Biochemist: The target is a YkgJ family cysteine cluster protein from Polyangiaceae: MGVARGGSASGGGDAVVPECTACGTCCFSALPEYVRVFGCDHDRMDDRARGLTHFIGNRCYMRIEDGRCAALTLDAEHGRFLCSIYEVRPDCCRALERGSGACLGELHEKRERPLLALEALRRRAGGASGEGDAGGANGAGTAGGAV

The starting minibinder is: MRKLSKKEKSLAYLLVSVLDEAAFLQGKYDTSQVKLTNKELDKKANELLKQFKELSLDNFLEVIEEALKQFPGDKNAKRVFNYFKKVVEKKKKQ

Backbone model:
Amino acid sequence: MGVARGGSASGGGDAVVPECTACGTCCFSALPEYVRVFGCDHDRMDDRARGLTHFIGNRCYMRIEDGRCAALTLDAEHGRFLCSIYEVRPDCCRALERGSGACLGELHEKRERPLLALEALRRRAGGASGEGDAGGANGAGTAGGAV
Amino acid sequence: MRKLSKKEKSLAYLLVSVLDEAAFLQGKYDTSQVKLTNKELDKKANELLKQFKELSLDNFLEVIEEALKQFPGDKNAKRVFNYFKKVVEKKKKQ
């Protein structure tokens, strides 16, 4: 199962990188250690923001819920992804630039995750009204692998 | 082996962050490459001593040892945390 992915960013990249509030991709992970919270980050946070963190040993991280950062709010009506602690978010989130190699890598590995999350929320809302909608799921993402 | 109090866990977290944060901010691959001067270490040690003044200095030393366990084999981390212990030991003599 060793498929080498030679991601080359040789051109055209800017046109395919959505606005971050329409994207949300880099906030998705199943790893509980995905977003490191340093002491300086934690110092900036109020009690509500600190409640979205957790400790594994002597290190602090953002909590992961439903395969994404607990601070990420989804607006299914408008297809938007908003960090509820944007102004005090960890430095590693601040350092991640749209269109950077790291950003493009996340898009390559996890592009489907935000779309599936919006779809699941829309089904839940439709299910509450008794209307299920089989929105745009595709079978392409069987082993997306990005941790 | 003893279970750390909530306050002691907070101190351990902040001690580990001294190196991890510095590695991130300095663009270093790992903490073994982090450069921190004694002046910077003095400043940080005194900030932490002030922030955790309700802990006994002996408990503070125990937490430094606990935090050091997060950096096995890292001679730079050993140097940094031994420096912190030296600052605490000097304060005990006052």

Structural biologist: All the structures and binding changes here are a computational model's predictions, not measurements.

Biochemist: Glu21, in the binder's first helix, rests against the target's Phe38 and Cys40. Does the E21M mutant lose or gain affinity relative to the start?

Structural biologist: It is predicted to lose a great deal. The model finds no reliable bound arrangement, so there are no new contacts to explain why.

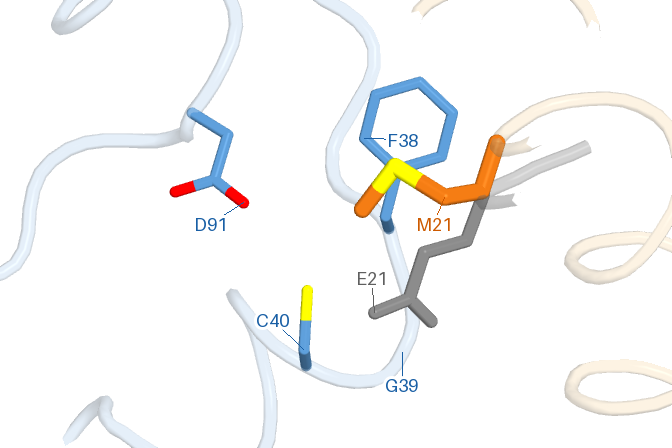
E21M beside target Phe38, Cys40 and Asp91, with the old side chain gray, the new one orange and target residues blue. The close-ups each come from a single predicted structure, whose polar contacts are dashed; the text counts only contacts that most of the models share.

Biochemist: Does E21W, putting a large ring in place of that glutamate, improve complementarity?

Structural biologist: No, predicted binding worsens sharply, again without a dependable pose. Simply adding hydrophobic bulk here seems insufficient.

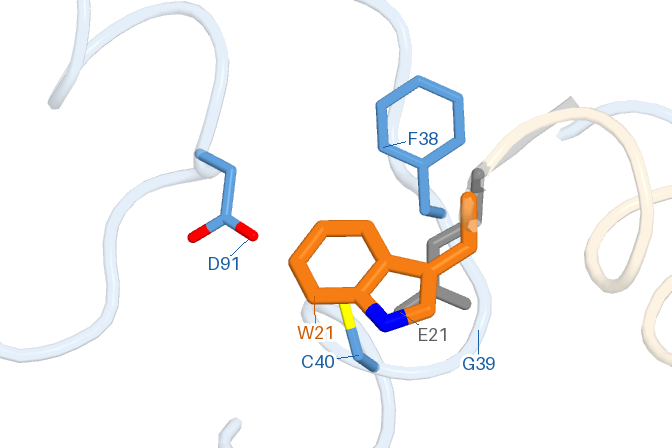
E21W laid onto the earlier design's pose, near target Phe38, Cys40 and Asp91.

Biochemist: On the same helix, binder Phe24 meets target Phe38, Asp91 and Cys92. Is F24V a gain-of-affinity replacement?

Structural biologist: No, it greatly reduces computed affinity, and the binder's placement becomes uncertain. Valine probably cannot span the surface that the ring covers.

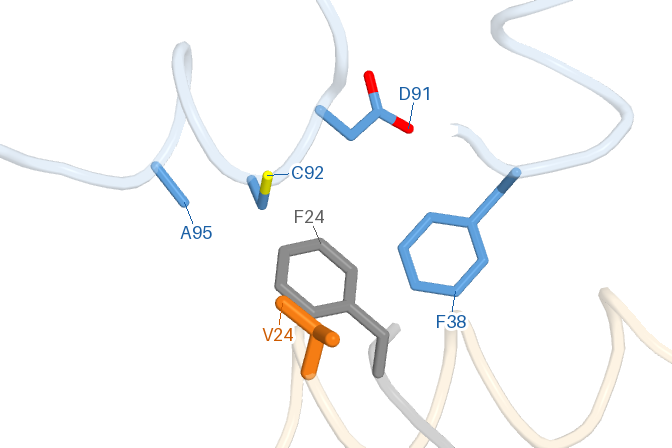
F24V with target Phe38, Asp91, Cys92 and Ala95.

Biochemist: Gln70, in the binder's third helix, lies against target Asn58 and hydrogen-bonds to it. Which way does Q70D move affinity?

Structural biologist: Up, by a large predicted margin, making this the best design so far. Asp70 keeps the hydrogen bond but gives up the packing. Its negative charge may suit the neighboring target Arg59, though no salt bridge appears.

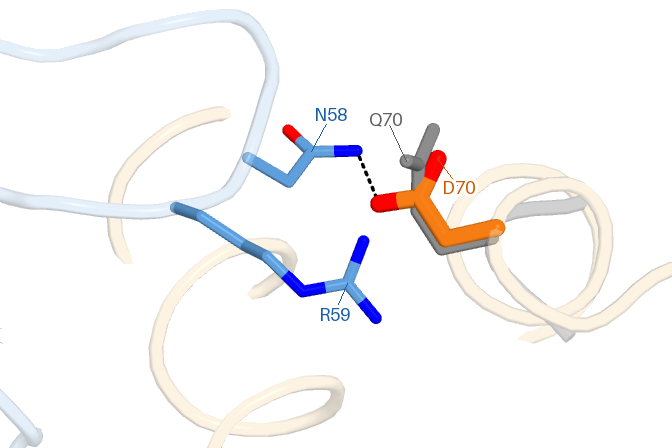
Q70D with target Asn58 and Arg59.

Biochemist: So Asp70 carries forward. Val16, in the binder's first helix, leans on target Arg59. Does V16S improve the fit?

Structural biologist: No, modelled binding is much worse. Ser16 only grazes target Arg36 and Asn58, although binder Ala12 and Asp70 now settle against Asn58. A small polar group likely cannot replace valine's nonpolar contact with the arginine.

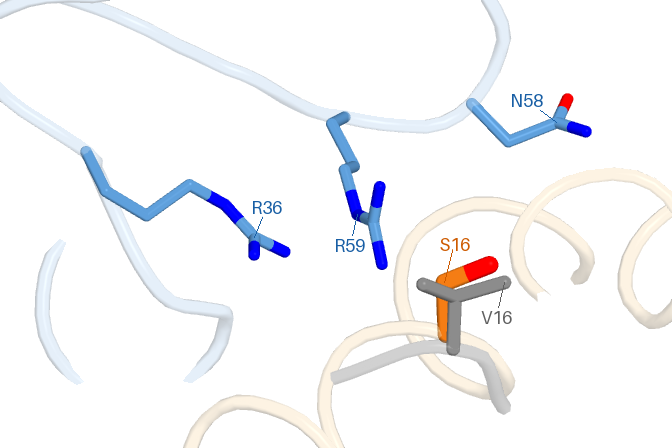
V16S with target Arg36, Asn58 and Arg59.

Biochemist: Binder Glu21 touches target Phe38 and Cys40, while Phe71, in a binder loop, just brushes target Arg59. Do E21K and F71R together raise affinity?

Structural biologist: No, expected affinity falls steeply, and no convincing complex emerges. Positive charge near Arg59 could be unfavorable, but the two replacements' effects cannot be separated.

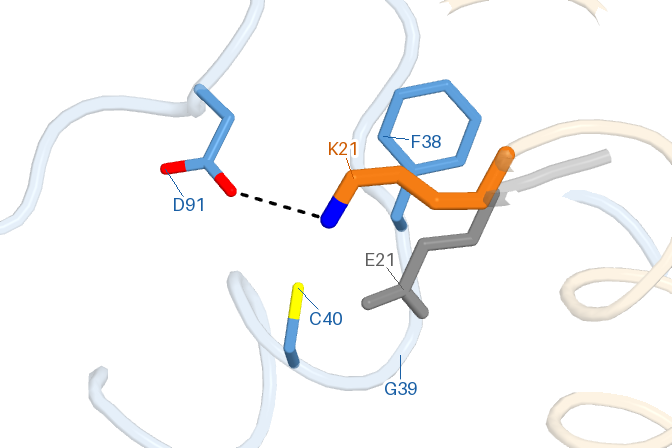
E21K with target Phe38, Cys40 and Asp91.

Biochemist: Binder Asp70 hydrogen-bonds to target Asn58. Does D70Y lose or gain against the best design so far?

Structural biologist: It loses heavily in predicted affinity and cannot be placed with confidence. A bulky, uncharged ring may be a poor match for this polar target loop.

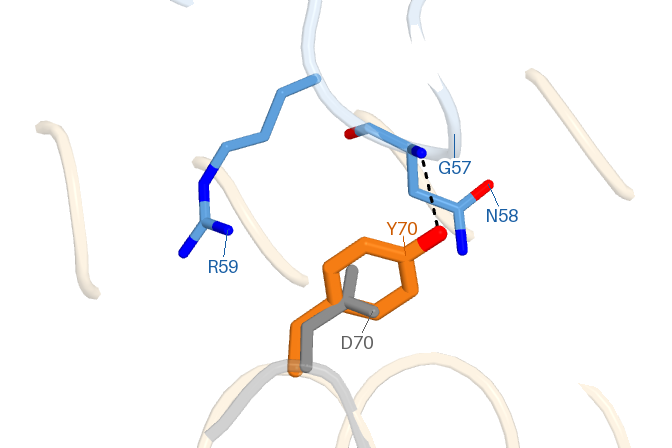
D70Y with target Gly57, Asn58 and Arg59.

Biochemist: Ala12, in the binder's first helix, scarcely reaches target Asn58. Does A12L improve complementarity?

Structural biologist: No, computed binding is far weaker. With no trustworthy pose, I can only infer that there is too little room for leucine.

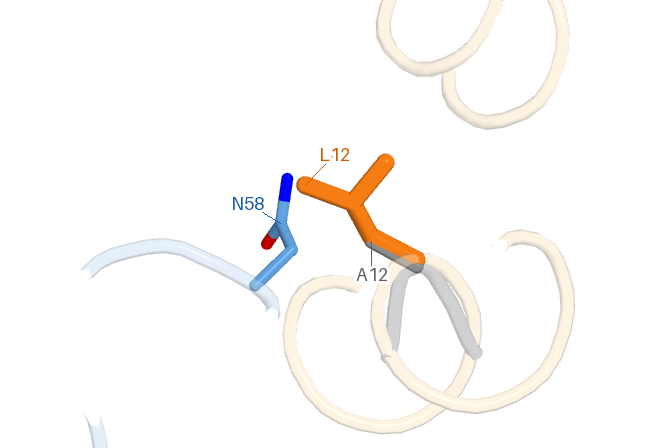
A12L superimposed on the earlier design's pose, beside target Asn58.

Biochemist: With Asp70 present, binder Phe24 still covers target Phe38, Asp91 and Cys92. Is F24V a gain-of-affinity replacement in this background?

Structural biologist: No, predicted affinity again drops sharply, leaving the binding mode unresolved. Asp70 apparently cannot make up for the missing ring.

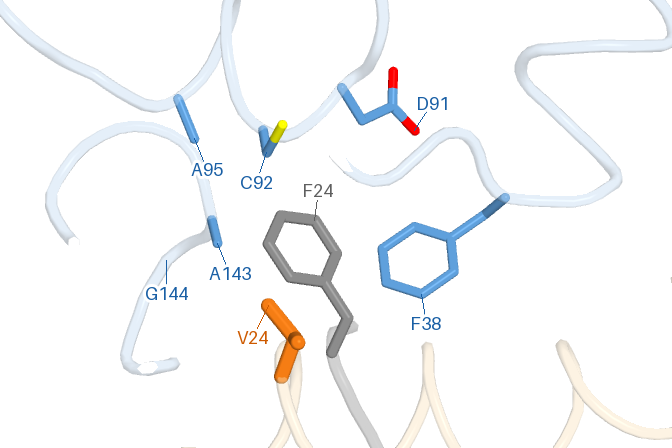
F24V with target residues including Phe38, Asp91, Cys92 and Ala95.

Biochemist: D70E keeps the charge but lengthens the binder side chain that bonds to target Asn58. Does affinity rise or fall?

Structural biologist: It falls in the prediction. Yet Glu70 lies against Asn58, hydrogen-bonds to its side chain and backbone, and forms a salt bridge with target Arg59. Those contacts don't explain the loss. Holding a more flexible side chain still, or stripping water from its charge, might cost more than they return.

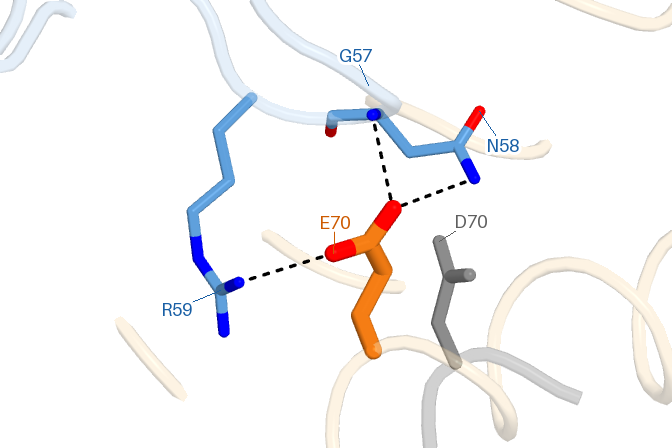
D70E with target Gly57, Asn58 and Arg59.

Biochemist: Binder Ala12 skims target Asn58, and binder Phe24 sits on target Phe38, Asp91 and Cys92. Does A12T with F24I make a better fit?

Structural biologist: No, modelled binding worsens greatly, with no well-defined complex. Both new residues branch at the beta carbon, which helices tend to disfavor, and the ring is gone. Either replacement could be responsible.

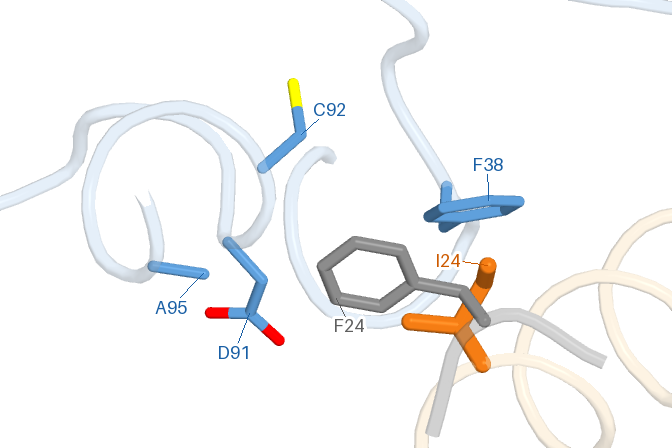
F24I with target Phe38, Asp91, Cys92 and Ala95.

Biochemist: Tyr13, in the binder's first helix, hydrogen-bonds to the backbone of target Val37, Phe38 and Gly39, and contacts Gly39, His42, Phe55 and Cys60. Binder Glu21 meets target Phe38 and Cys40. Is Y13M with E21Y a gain-of-affinity pair?

Structural biologist: Yes, predicted affinity improves, and this mutant becomes the best design so far. Met13 retains only the contacts with target His42 and Phe55. Tyr21 keeps target Phe38 and Cys40 and adds both packing and a hydrogen bond with Asp91. Binder Ala12 and Asp70 also close onto target Asn58, with Asp70 bonding to its backbone. Reaching Asp91 may offset the bonds lost at position 13, but neither replacement can be credited alone.

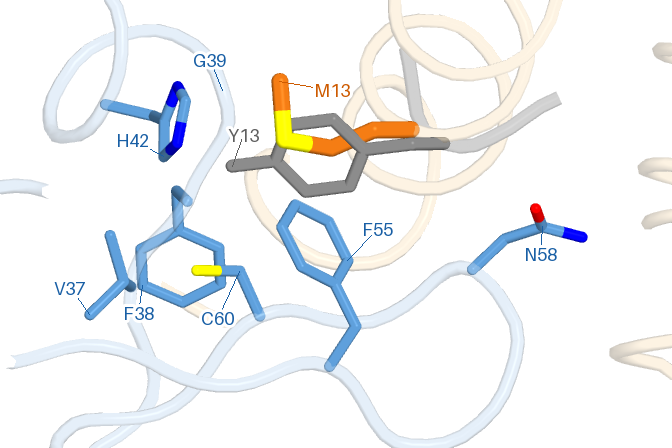
Y13M with target Val37, Phe38, Gly39, His42, Phe55 and Cys60.

Biochemist: Both carry forward, then. With binder Tyr21 engaging target Phe38, Cys40 and Asp91, does Y21W lose or gain affinity?

Structural biologist: It is expected to lose affinity. Trp21 still touches Phe38 and Cys40 and hydrogen-bonds to Asp91, but no longer nestles against that aspartate. Tyrosine's shape seems to combine bonding and packing better.

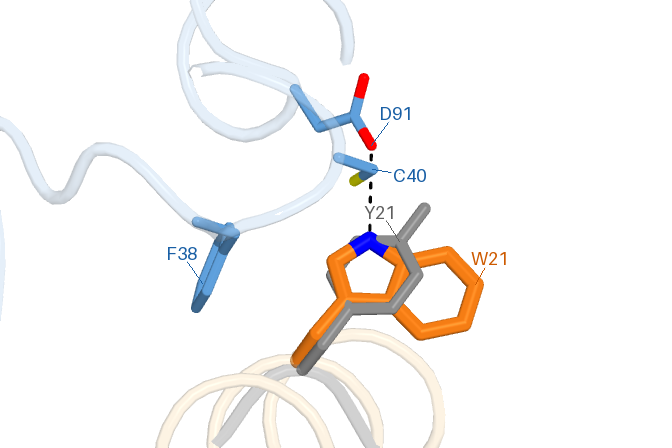
Y21W with target Phe38, Cys40 and Asp91.

Biochemist: Binder Val16 still rests on target Arg59. Does V16R improve complementarity?

Structural biologist: No, computed binding is far worse, and the pose is unreliable. A long, positive side chain would plausibly be repelled by target Arg36 and Arg59.

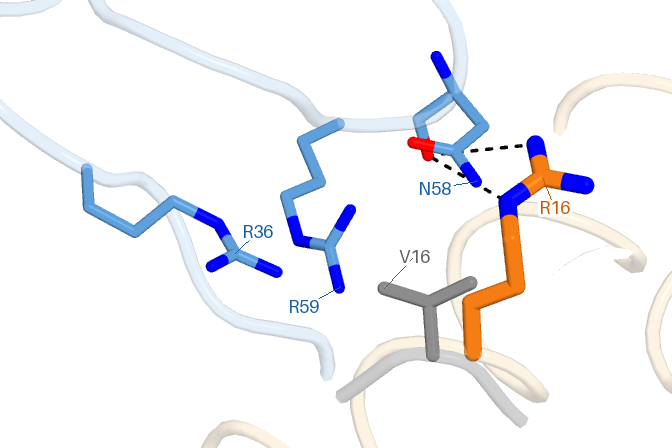
V16R with target Arg36, Asn58 and Arg59.

Biochemist: Target Arg59 has that contact from binder Val16 and a glancing one from binder Phe71. Does V16F with F71A increase affinity?

Structural biologist: No, it brings a large predicted loss. Phe16 lies against target Asn58 instead, and Ala71 makes no consistent contact. Binder Ala12 and Asp70 lose their packing with Asn58, and Asp70 its backbone bond, though binder Gln51 gains a hydrogen bond to target Asp43. The larger ring may displace its neighbors, but removing Phe71 could also matter.

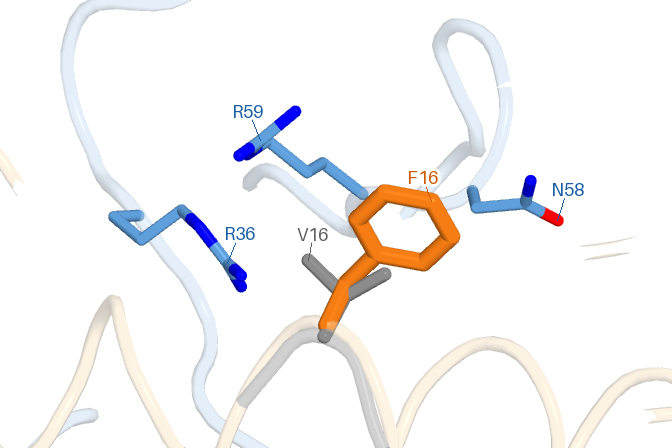
V16F with target Arg36, Asn58 and Arg59.

Biochemist: Asp20, in the binder's first helix, touches target Arg36 and Phe38 and forms salt bridges with Arg36 and Arg59. Does the D20G mutant gain or lose affinity?

Structural biologist: Its computed affinity is much lower, and no clear bound position emerges. Glycine cannot form those salt bridges and tends to loosen helices, so both effects may contribute.

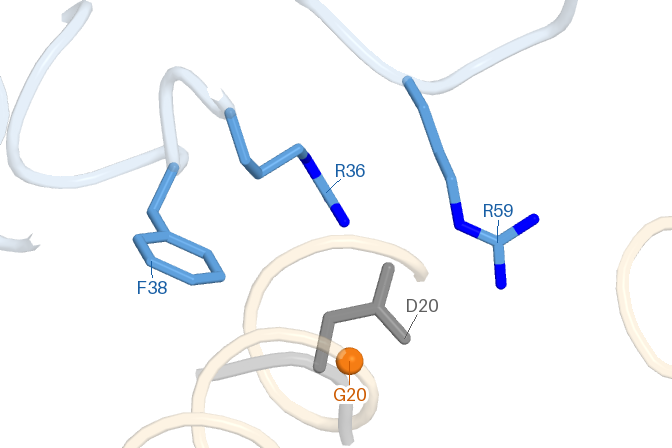
D20G laid onto the earlier design's pose, with target Arg36, Phe38 and Arg59.

Biochemist: Binder Met13 contacts target His42 and Phe55. Does M13F improve complementarity?

Structural biologist: Yes, predicted binding improves, and the replacement is kept. Phe13 holds both contacts and adds target Phe38, Gly39 and Cys60, although binder Asp70 loses its bond to the backbone of target Asn58. A rigid, broad ring probably fills this largely nonpolar site better than methionine does.

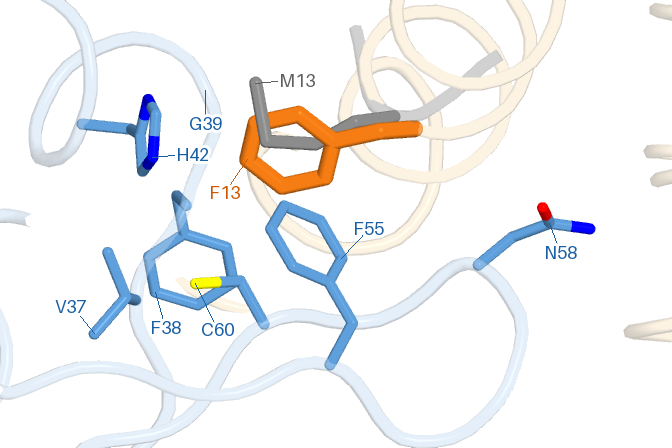
M13F with target Phe38, Gly39, His42, Phe55 and Cys60.

Biochemist: Which design ranks highest overall?

Structural biologist: The one carrying Y13F, E21Y and Q70D relative to the start. Its predicted binding is far better than the starting design's, and its interface is modelled with confidence.

Its sequence is: MRKLSKKEKSLAFLLVSVLDYAAFLQGKYDTSQVKLTNKELDKKANELLKQFKELSLDNFLEVIEEALKDFPGDKNAKRVFNYFKKVVEKKKKQ

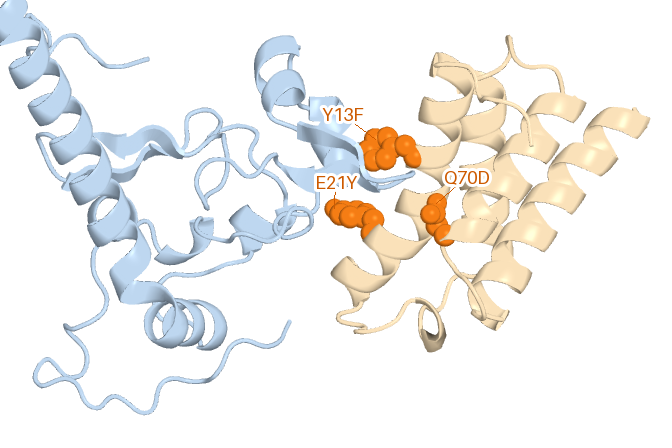
The whole final complex, with the target pale blue, the binder pale orange and the side chains that differ from the start as orange spheres.

Biochemist: What does this target want from a binder?

Structural biologist: The predictions favor an interface carried mainly by the binder's first helix, with aromatic rings gathered around target Phe38. Binder Phe13 extends to target His42, Phe55 and Cys60; it outranks methionine, but is never compared with tyrosine in isolation. Binder Tyr21 offers packing plus a hydrogen bond to target Asp91, and binder Phe24 covers target Asp91 and Cys92.

Near the target's arginines, they favor a compact nonpolar valine at binder position 16 and a salt-bridging aspartate at 20. Beside target Asn58, they favor a small alanine at 12 and a short, hydrogen-bonding aspartate at 70. Binder Leu14 touches target Gly39 and binder Ser17 bonds to its backbone, though neither is varied.

The predictions argue against leucine at 12, serine or arginine at 16, glycine at 20, methionine or tryptophan at 21, valine at 24, and longer or bulkier side chains at 70, even one that makes more contacts.